Designing a minibinder for a hydrozoan 6-pyruvoyl tetrahydrobiopterin synthase-like protein

This site on a 6-pyruvoyl tetrahydrobiopterin synthase-like protein from Hydroidolina mixes greasy and charged chemistry. Valine, proline and phenylalanine lie among aspartates, arginines and glutamines, so a binder has to cover nonpolar surface without stranding the polar groups beside it. All structures here are models, and every effect comes from comparing predicted interfaces, with nothing measured.

Target sequence: MVSDVLYLTKKLTFSAAHRLHSKELLDAENEKFYGKCNRVHGHNYTVKVTLRGKVDPKLGYFINAHELKQYMITAIDNVLDHRNIDVDIPFFRQHVSTMENLSIFIWQSMKDVMKEPDLLYEVKIKETDSSTVVYRGEQT

Starting binder: QDLLAYVDEQDGALSADELLRLFRAHLRQYPDAPLTYEYWFLRYLLDRFPGVSRETAEALFRIYEKKAKERGANSERILRLLERARREWRARQ

A model of the two together, with the target as the first chain:
Amino acid sequence: MVSDVLYLTKKLTFSAAHRLHSKELLDAENEKFYGKCNRVHGHNYTVKVTLRGKVDPKLGYFINAHELKQYMITAIDNVLDHRNIDVDIPFFRQHVSTMENLSIFIWQSMKDVMKEPDLLYEVKIKETDSSTVVYRGEQT
Amino acid sequence: QDLLAYVDEQDGALSADELLRLFRAHLRQYPDAPLTYEYWFLRYLLDRFPGVSRETAEALFRIYEKKAKERGANSERILRLLERARREWRARQ
């Protein structure tokens, strides 16, 4: 039986504070490389999670949007919303809270909570309208 | 309570019993939390208290391993990370 493959994307926004600071750098180096971002500041982050799956012909979908929403609440909102990322989240005690590392963290958290983790296709994050990071779980 | 803040405030070593109780309490407080979050909390404890005995560290690893295995199919990646963390911790002793 041939089944169509579909992509389902859901958006979630959360607010958090952070700064860019590397423990591998001296304080002066952190100020030089990160500038103002080395001071604590906040963003309204936009996260889009995309799942990829084969449609069930009887149901007309492979997962309902409510189920995806609940995974995103558990893995993203409950963990990150209204937090100081660098202080409150153990991963970011040891990793600079860049959008890149945040996308990797969210990817891992989604995989942990999903009943079918192999459906996870993409995490996309924006801090502002001008910059976006996309992660698809690819490693070299 | 915020267990990271409590751990941050400790000046000296915690006893084995205190570390085990803290880790179990954290796992109970957040039963549905992503396993990645709990993994990094475990790593933070071991980095914060480097003088823990091998027996205590192995007990912490076993508590986390049990929780990870209860998650079934989601656990495989985390269990591999855990085994790497065990080897790295043992190598530093």

Each round makes its substitutions on the incumbent, the best binder so far, and is judged against it.

Round 1. We begin with L to I at position 35, in helix 3, and R to K at position 77, in helix 5. L35 packs against target D112 and hydrogen-bonds to it through the backbone, while R77 salt-bridges D112, rests on target Q108 and bonds to its backbone. Predicted affinity falls. I35 keeps the leucine's contacts, but K77 retains only the salt bridge. Lysine may lack arginine's ability to serve several partners, though the paired substitutions leave the cause open.

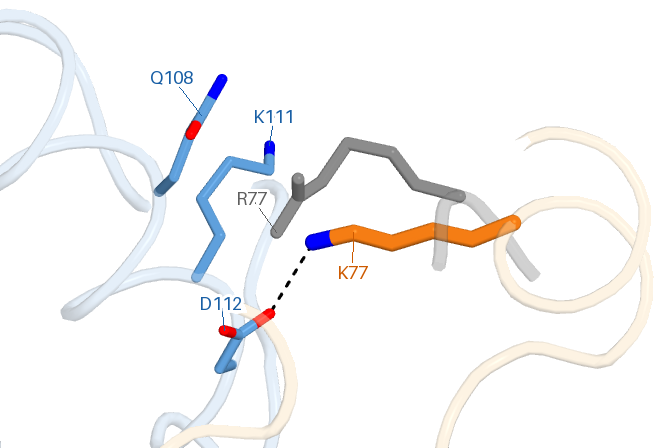
R to K at position 77 by target Q108, K111 and D112, with the old side chain gray, the new one orange and target residues blue. Only one of the repeated predictions is pictured each time, with dashes for its possible hydrogen bonds; the text goes by what most predictions agree on, which may be fewer bonds.

Round 2. N to G at position 74 removes a loop side chain that lies against target D112 and hydrogen-bonds to the backbone of D112 and M114. The result is a fall in predicted affinity. Glycine merely grazes target P117, and its flexibility may loosen the loop leading into helix 5.

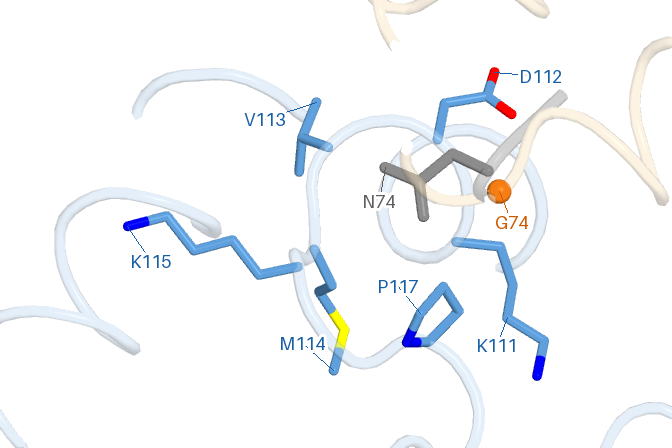
N to G at position 74, near target D112, M114 and P117.

Round 3. In helix 1, D to E at position 8 lengthens the acid that pairs with target R93. Predicted affinity drops. E8 keeps the salt bridge and adds packing, but binder Y44 loses its hydrogen bond to that arginine. Perhaps the longer acid holds R93 in a less useful position.

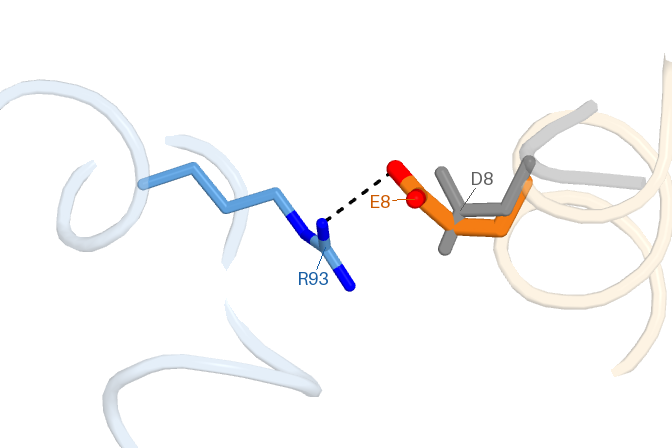
D to E at position 8, with target R93.

Round 4. I to K at position 78 puts a charge where helix 5 only brushes target D112. Predicted affinity holds about level, and the starting design remains the incumbent. K78 forms a salt bridge with D112, but binder N74 and R77 lose some packing, which may cancel the benefit.

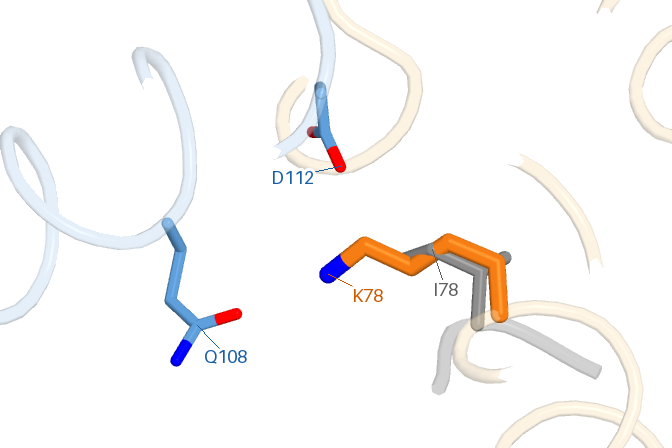
I to K at position 78, beside target Q108 and D112.

Round 5. R to N at position 77 replaces the arginine spanning target Q108 and D112 with a short, neutral amide. Predicted affinity falls steeply, and the model cannot place the binder with confidence. There are no reliable new contacts to read, but asparagine presumably lacks both the reach and the charge needed here.

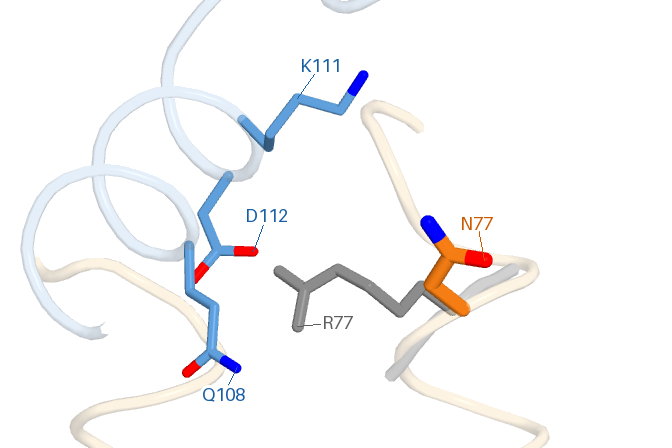
R to N at position 77, laid onto the earlier design's pose, with target Q108, K111 and D112.

Round 6. Further along helix 5 comes L to R at position 81, where the leucine has no consistent contact with the target. Predicted affinity rises, making this the incumbent. R81 salt-bridges target D112, and binder T36 gains hydrogen bonds to the backbone of target Q108 and S109, although binder P34 and L35 give up some contacts. The likely gain is a long cation reaching the acid from a previously idle position.

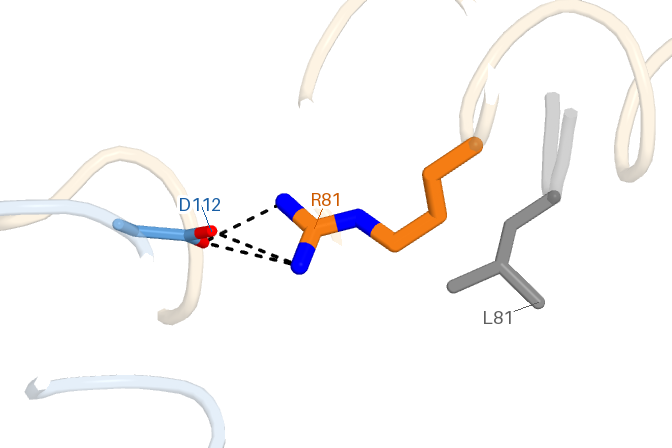
L to R at position 81, with target D112.

Round 7. N to L at position 74 exchanges an amide, now bonded to the backbone of target K111 and D112, for a hydrocarbon. Up goes predicted affinity, and L74 joins R81 in the incumbent. The leucine makes no lasting target contact, so the asparagine's bonds are evidently dispensable. Binder W40 gains a backbone hydrogen bond to target Q94, and T36 rearranges its bonding to target Q108. Leucine may settle the loop in a way glycine cannot.

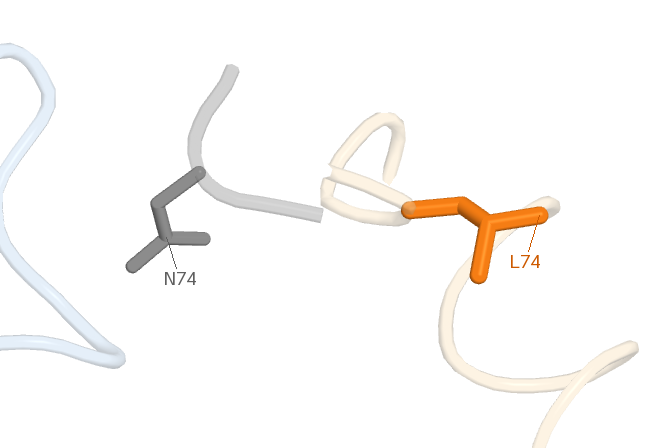
N to L at position 74, with the old binder laid onto the new pose and no target residue close enough to draw.

Round 8. Y to I at position 37 comes with R to F at position 81. Y37, in helix 3, covers target V79, I89 and P90 and bonds to the backbone of D88, while R81 pairs with target D112. Predicted affinity plunges, and no trustworthy binding geometry emerges. Losing a broad ring on the nonpolar patch could be responsible, as could losing the salt bridge.

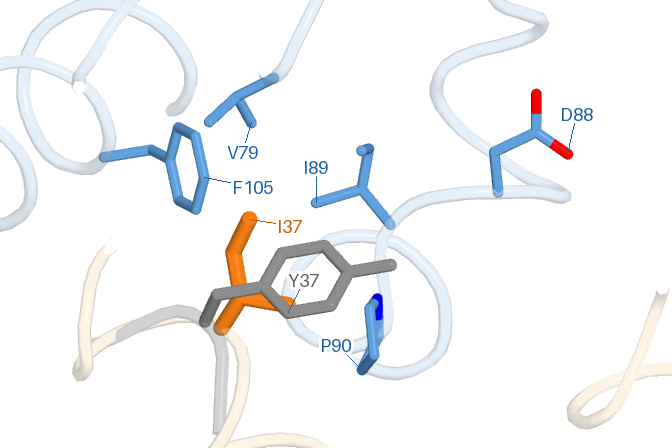
Y to I at position 37, among target V79, D88, I89, P90 and F105.

Round 9. Next are Y to Q at position 37, the ring over target V79, I89 and P90, and R to Y at position 77, which now salt-bridges target D112, packs against K111 and bonds to its backbone. Together they lower predicted affinity. Q37 reaches only V79, and Y77 keeps only the packing on K111. Thinner nonpolar cover and a missing charge are both plausible causes.

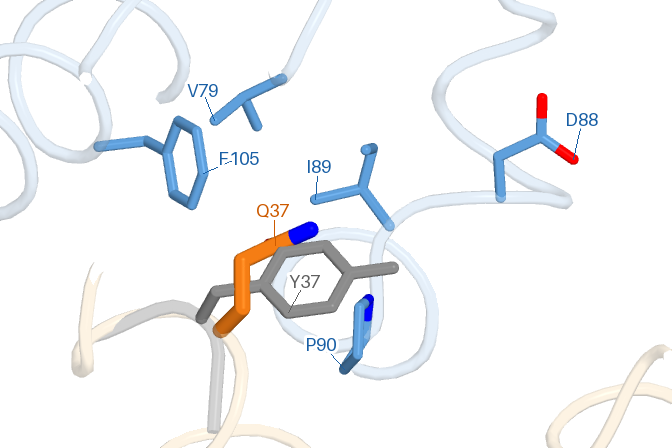
Y to Q at position 37, among target V79, D88, I89, P90 and F105.

Round 10. Helix 5 takes I to V at position 78, which skims target D112, and R to Q at position 81, which salt-bridges it. Predicted affinity declines. Neither new residue holds a contact, and binder R77 loses its bond to the backbone of target K111. The missing charge would fit round 6, but the valine may contribute too.

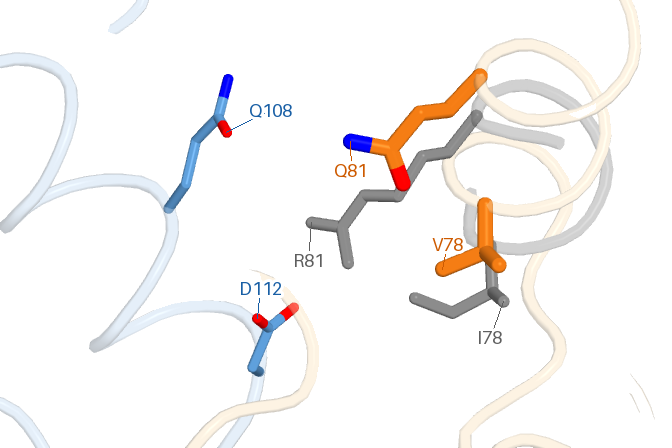
R to Q at position 81 and I to V at position 78, with target Q108 and D112.

Round 11. Y to F at position 44 removes the hydroxyl from a helix 3 ring lying against target R93 and Q94, and E to A at position 83 trims a helix 5 residue with no regular target contact. Predicted affinity climbs, and both substitutions enter the incumbent. F44 stays on R93, binder W40 now packs against Q94, and A83 remains out of contact. The aromatic rings may seat better, or alanine may steady its helix; neither substitution is tested alone.

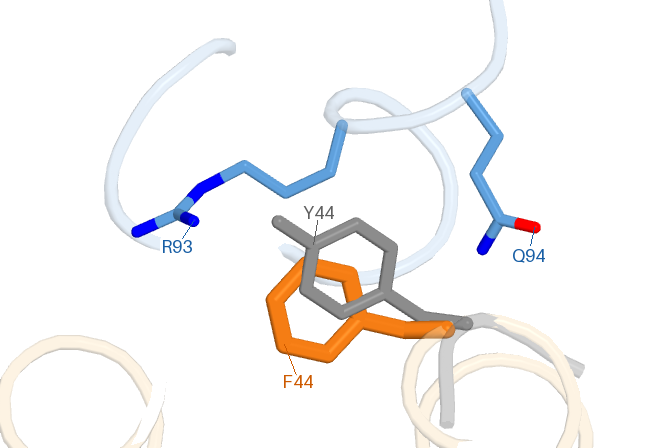
Y to F at position 44, against target R93 and Q94.

Round 12. A to G at position 16 alters a helix 2 residue that does not engage the target. Predicted affinity falls. Glycine makes no contact either, while contacts elsewhere shuffle, including loss of the backbone bond from binder W40 to target Q94. Glycine's poor helix propensity suggests an indirect effect through the fold.

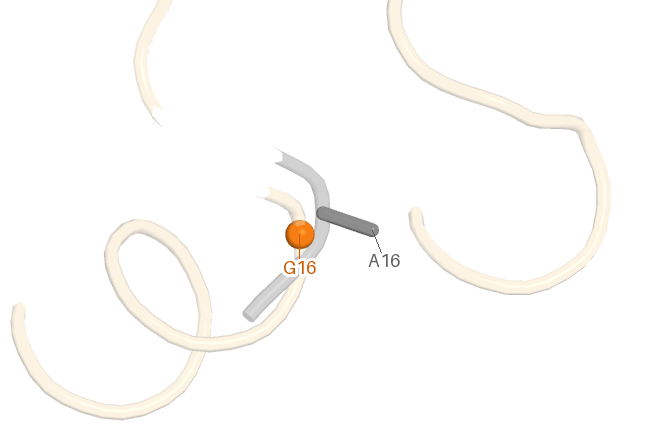
A to G at position 16, with no target residue close enough to draw.

Round 13. A to K at position 33, a loop site without settled contacts, accompanies W to Y at position 40. W40, in helix 3, spreads across target P90, F91, Q94 and H95 and bonds to Q94 through its backbone. The pair reduces predicted affinity. K33 sits near the like charge of target R83, and Y40 keeps P90 and F91 but trades Q94 and H95 for target Q108. Repulsion and reduced coverage could each matter.

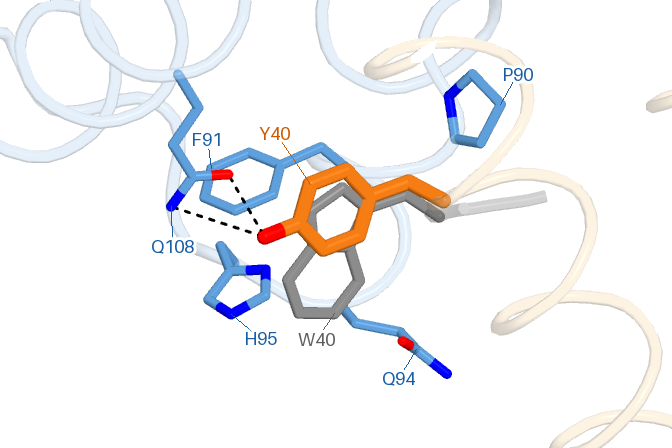
W to Y at position 40, with target P90, F91, Q94, H95 and Q108.

Round 14. In helix 1, L to E at position 4 charges a side chain that rests on target D88, P90 and R93. Predicted affinity drops sharply. E4 still touches P90 and R93, but leaves D88 and forms no salt bridge with the arginine. A carboxylate is probably costly between a proline ring and another acid.

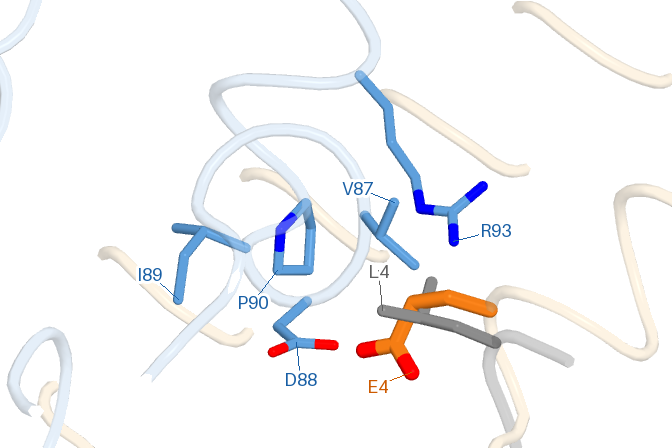
L to E at position 4, near target D88, P90 and R93.

Round 15. D to E at position 8, the partner of target R93, is combined with R to N at position 77, which holds target K111 and D112. The fall in predicted affinity is large. E8 bridges target K23 as well as R93, but N77 scarcely reaches its neighbours. Each substitution was unfavorable alone on the starting design, the asparagine more so, making it the likelier main cause.

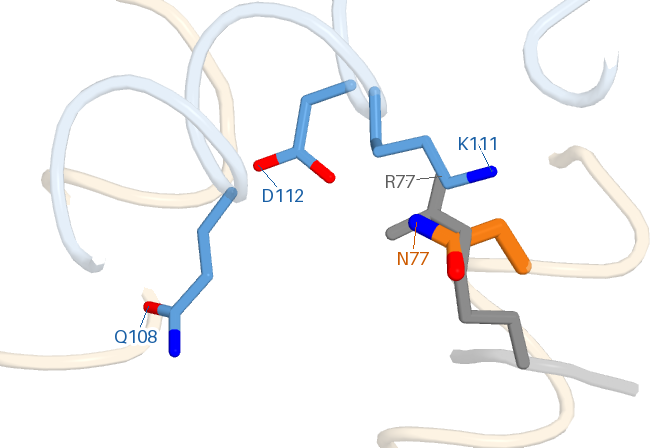
R to N at position 77, with target Q108, K111 and D112.

Round 16. W to Y at position 40 now appears alone, replacing the indole over target P90, F91, Q94 and H95. Predicted affinity falls a long way. Y40 again gives up Q94 and H95, and hydrogen-bonds to target Q108. That bond apparently cannot repay the surface left uncovered by the smaller ring. The contacts do not explain why the loss was milder alongside K33.

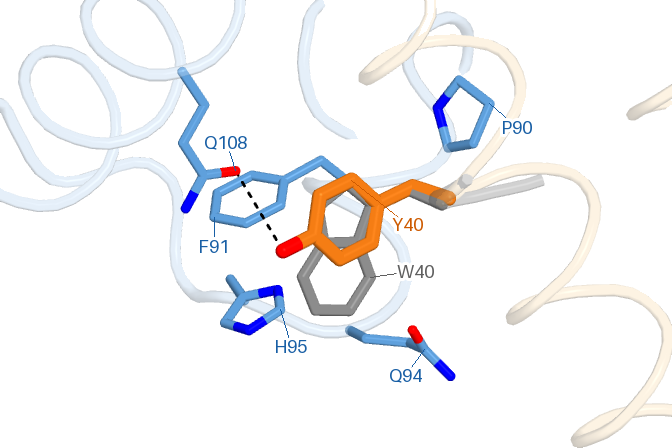
W to Y at position 40, among target P90, F91, Q94, H95 and Q108.

Round 17. D to E at position 8, opposite target R93, is paired with R to L at position 43, a helix 3 residue in glancing contact with target Q94. Predicted affinity collapses, and the binder's placement becomes uncertain. E8 alone cost less in round 3, so L43 may add to the damage, but the incumbent has also changed since then.

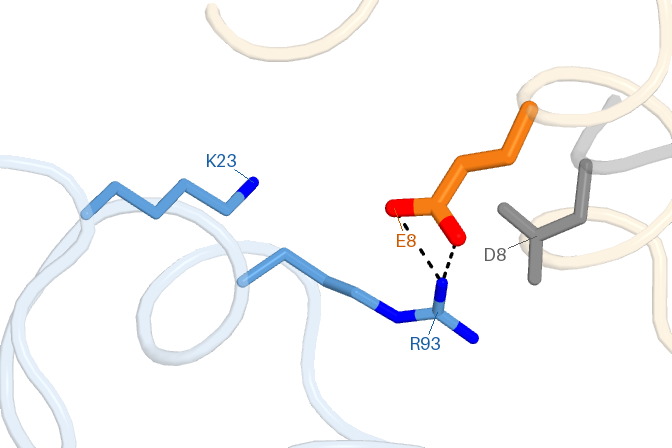
D to E at position 8, with target K23 and R93.

Round 18. I to M at position 78 puts an unbranched side chain where isoleucine just reaches target D112. Predicted affinity falls heavily. Methionine touches D112 just as lightly, while binder T36 shifts its contacts and W40 stops packing against target Q94. These changes hardly explain so large a loss, especially since lysine was tolerated here on the starting design.

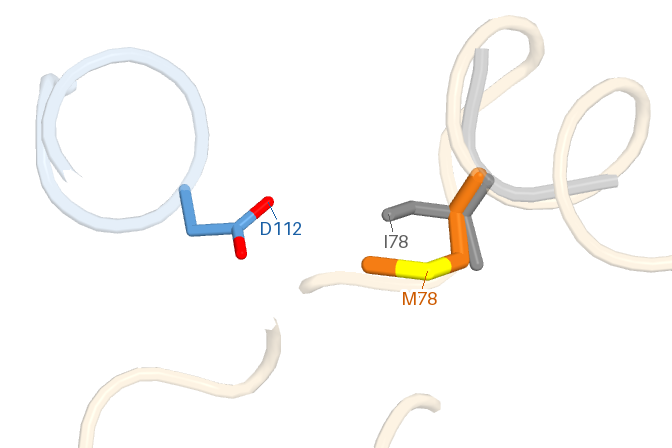
I to M at position 78, beside target D112.

Round 19. Q to D at position 29, in helix 2, comes with A to T at position 73, in a loop; neither original residue keeps contact with the target. Predicted affinity goes down. D29 stays clear and T73 only grazes target D112, while binder Y37 loses its packing on target V79. An indirect shift seems likely, but cannot be assigned to either substitution.

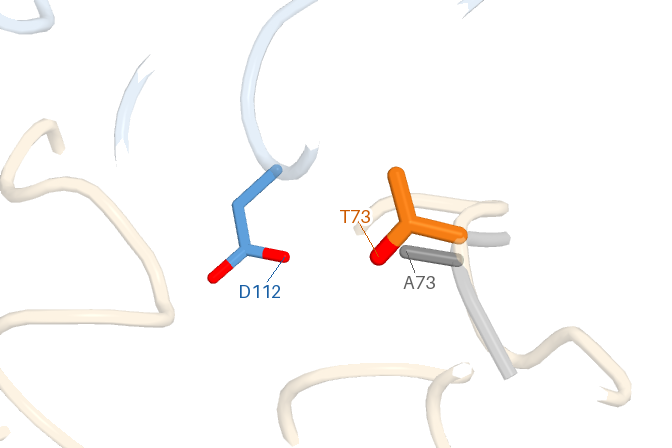
A to T at position 73, near target D112.

The best design is the incumbent from round 11, carrying L74, R81, F44 and A83. Its modelled interface is confident, and its predicted affinity is far above that of the start.

Final binder: QDLLAYVDEQDGALSADELLRLFRAHLRQYPDAPLTYEYWFLRFLLDRFPGVSRETAEALFRIYEKKAKERGALSERILRRLARARREWRARQ

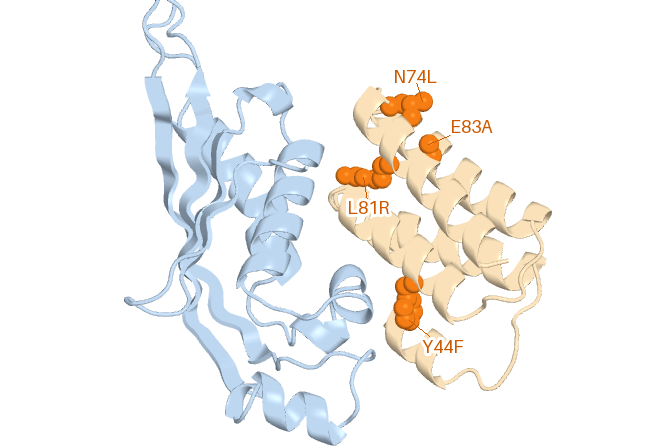
The whole final complex, with the target pale blue, the binder pale orange and side chains that differ from the start as orange spheres.

For this target, the predictions favor broad nonpolar cover with well-placed charges at its edges. Binder Y37 lies over target V79, I89 and P90, and binder W40 spans target P90, F91, Q94 and H95, with the case for a large ring clearest at position 40. A nonpolar leucine suits position 4, and binder F41 also covers P90. Binder P34, L35 and T36 sit along the target helix carrying Q108 to V113, though their individual importance is unresolved.

At the edges, the models prefer arginines at positions 77 and 81 for target D112, and the short aspartate at position 8 for target R93, which binder F44 packs against. Leucine is favored at position 74 even without a steady contact. They argue against an acid at position 4, a longer acid at 8, a smaller ring at 40, a short neutral residue at 77, methionine at 78, and glycine at 16 or 74. An added salt bridge or hydrogen bond does not by itself raise predicted affinity, and seems to help only when the surrounding interface stays well seated.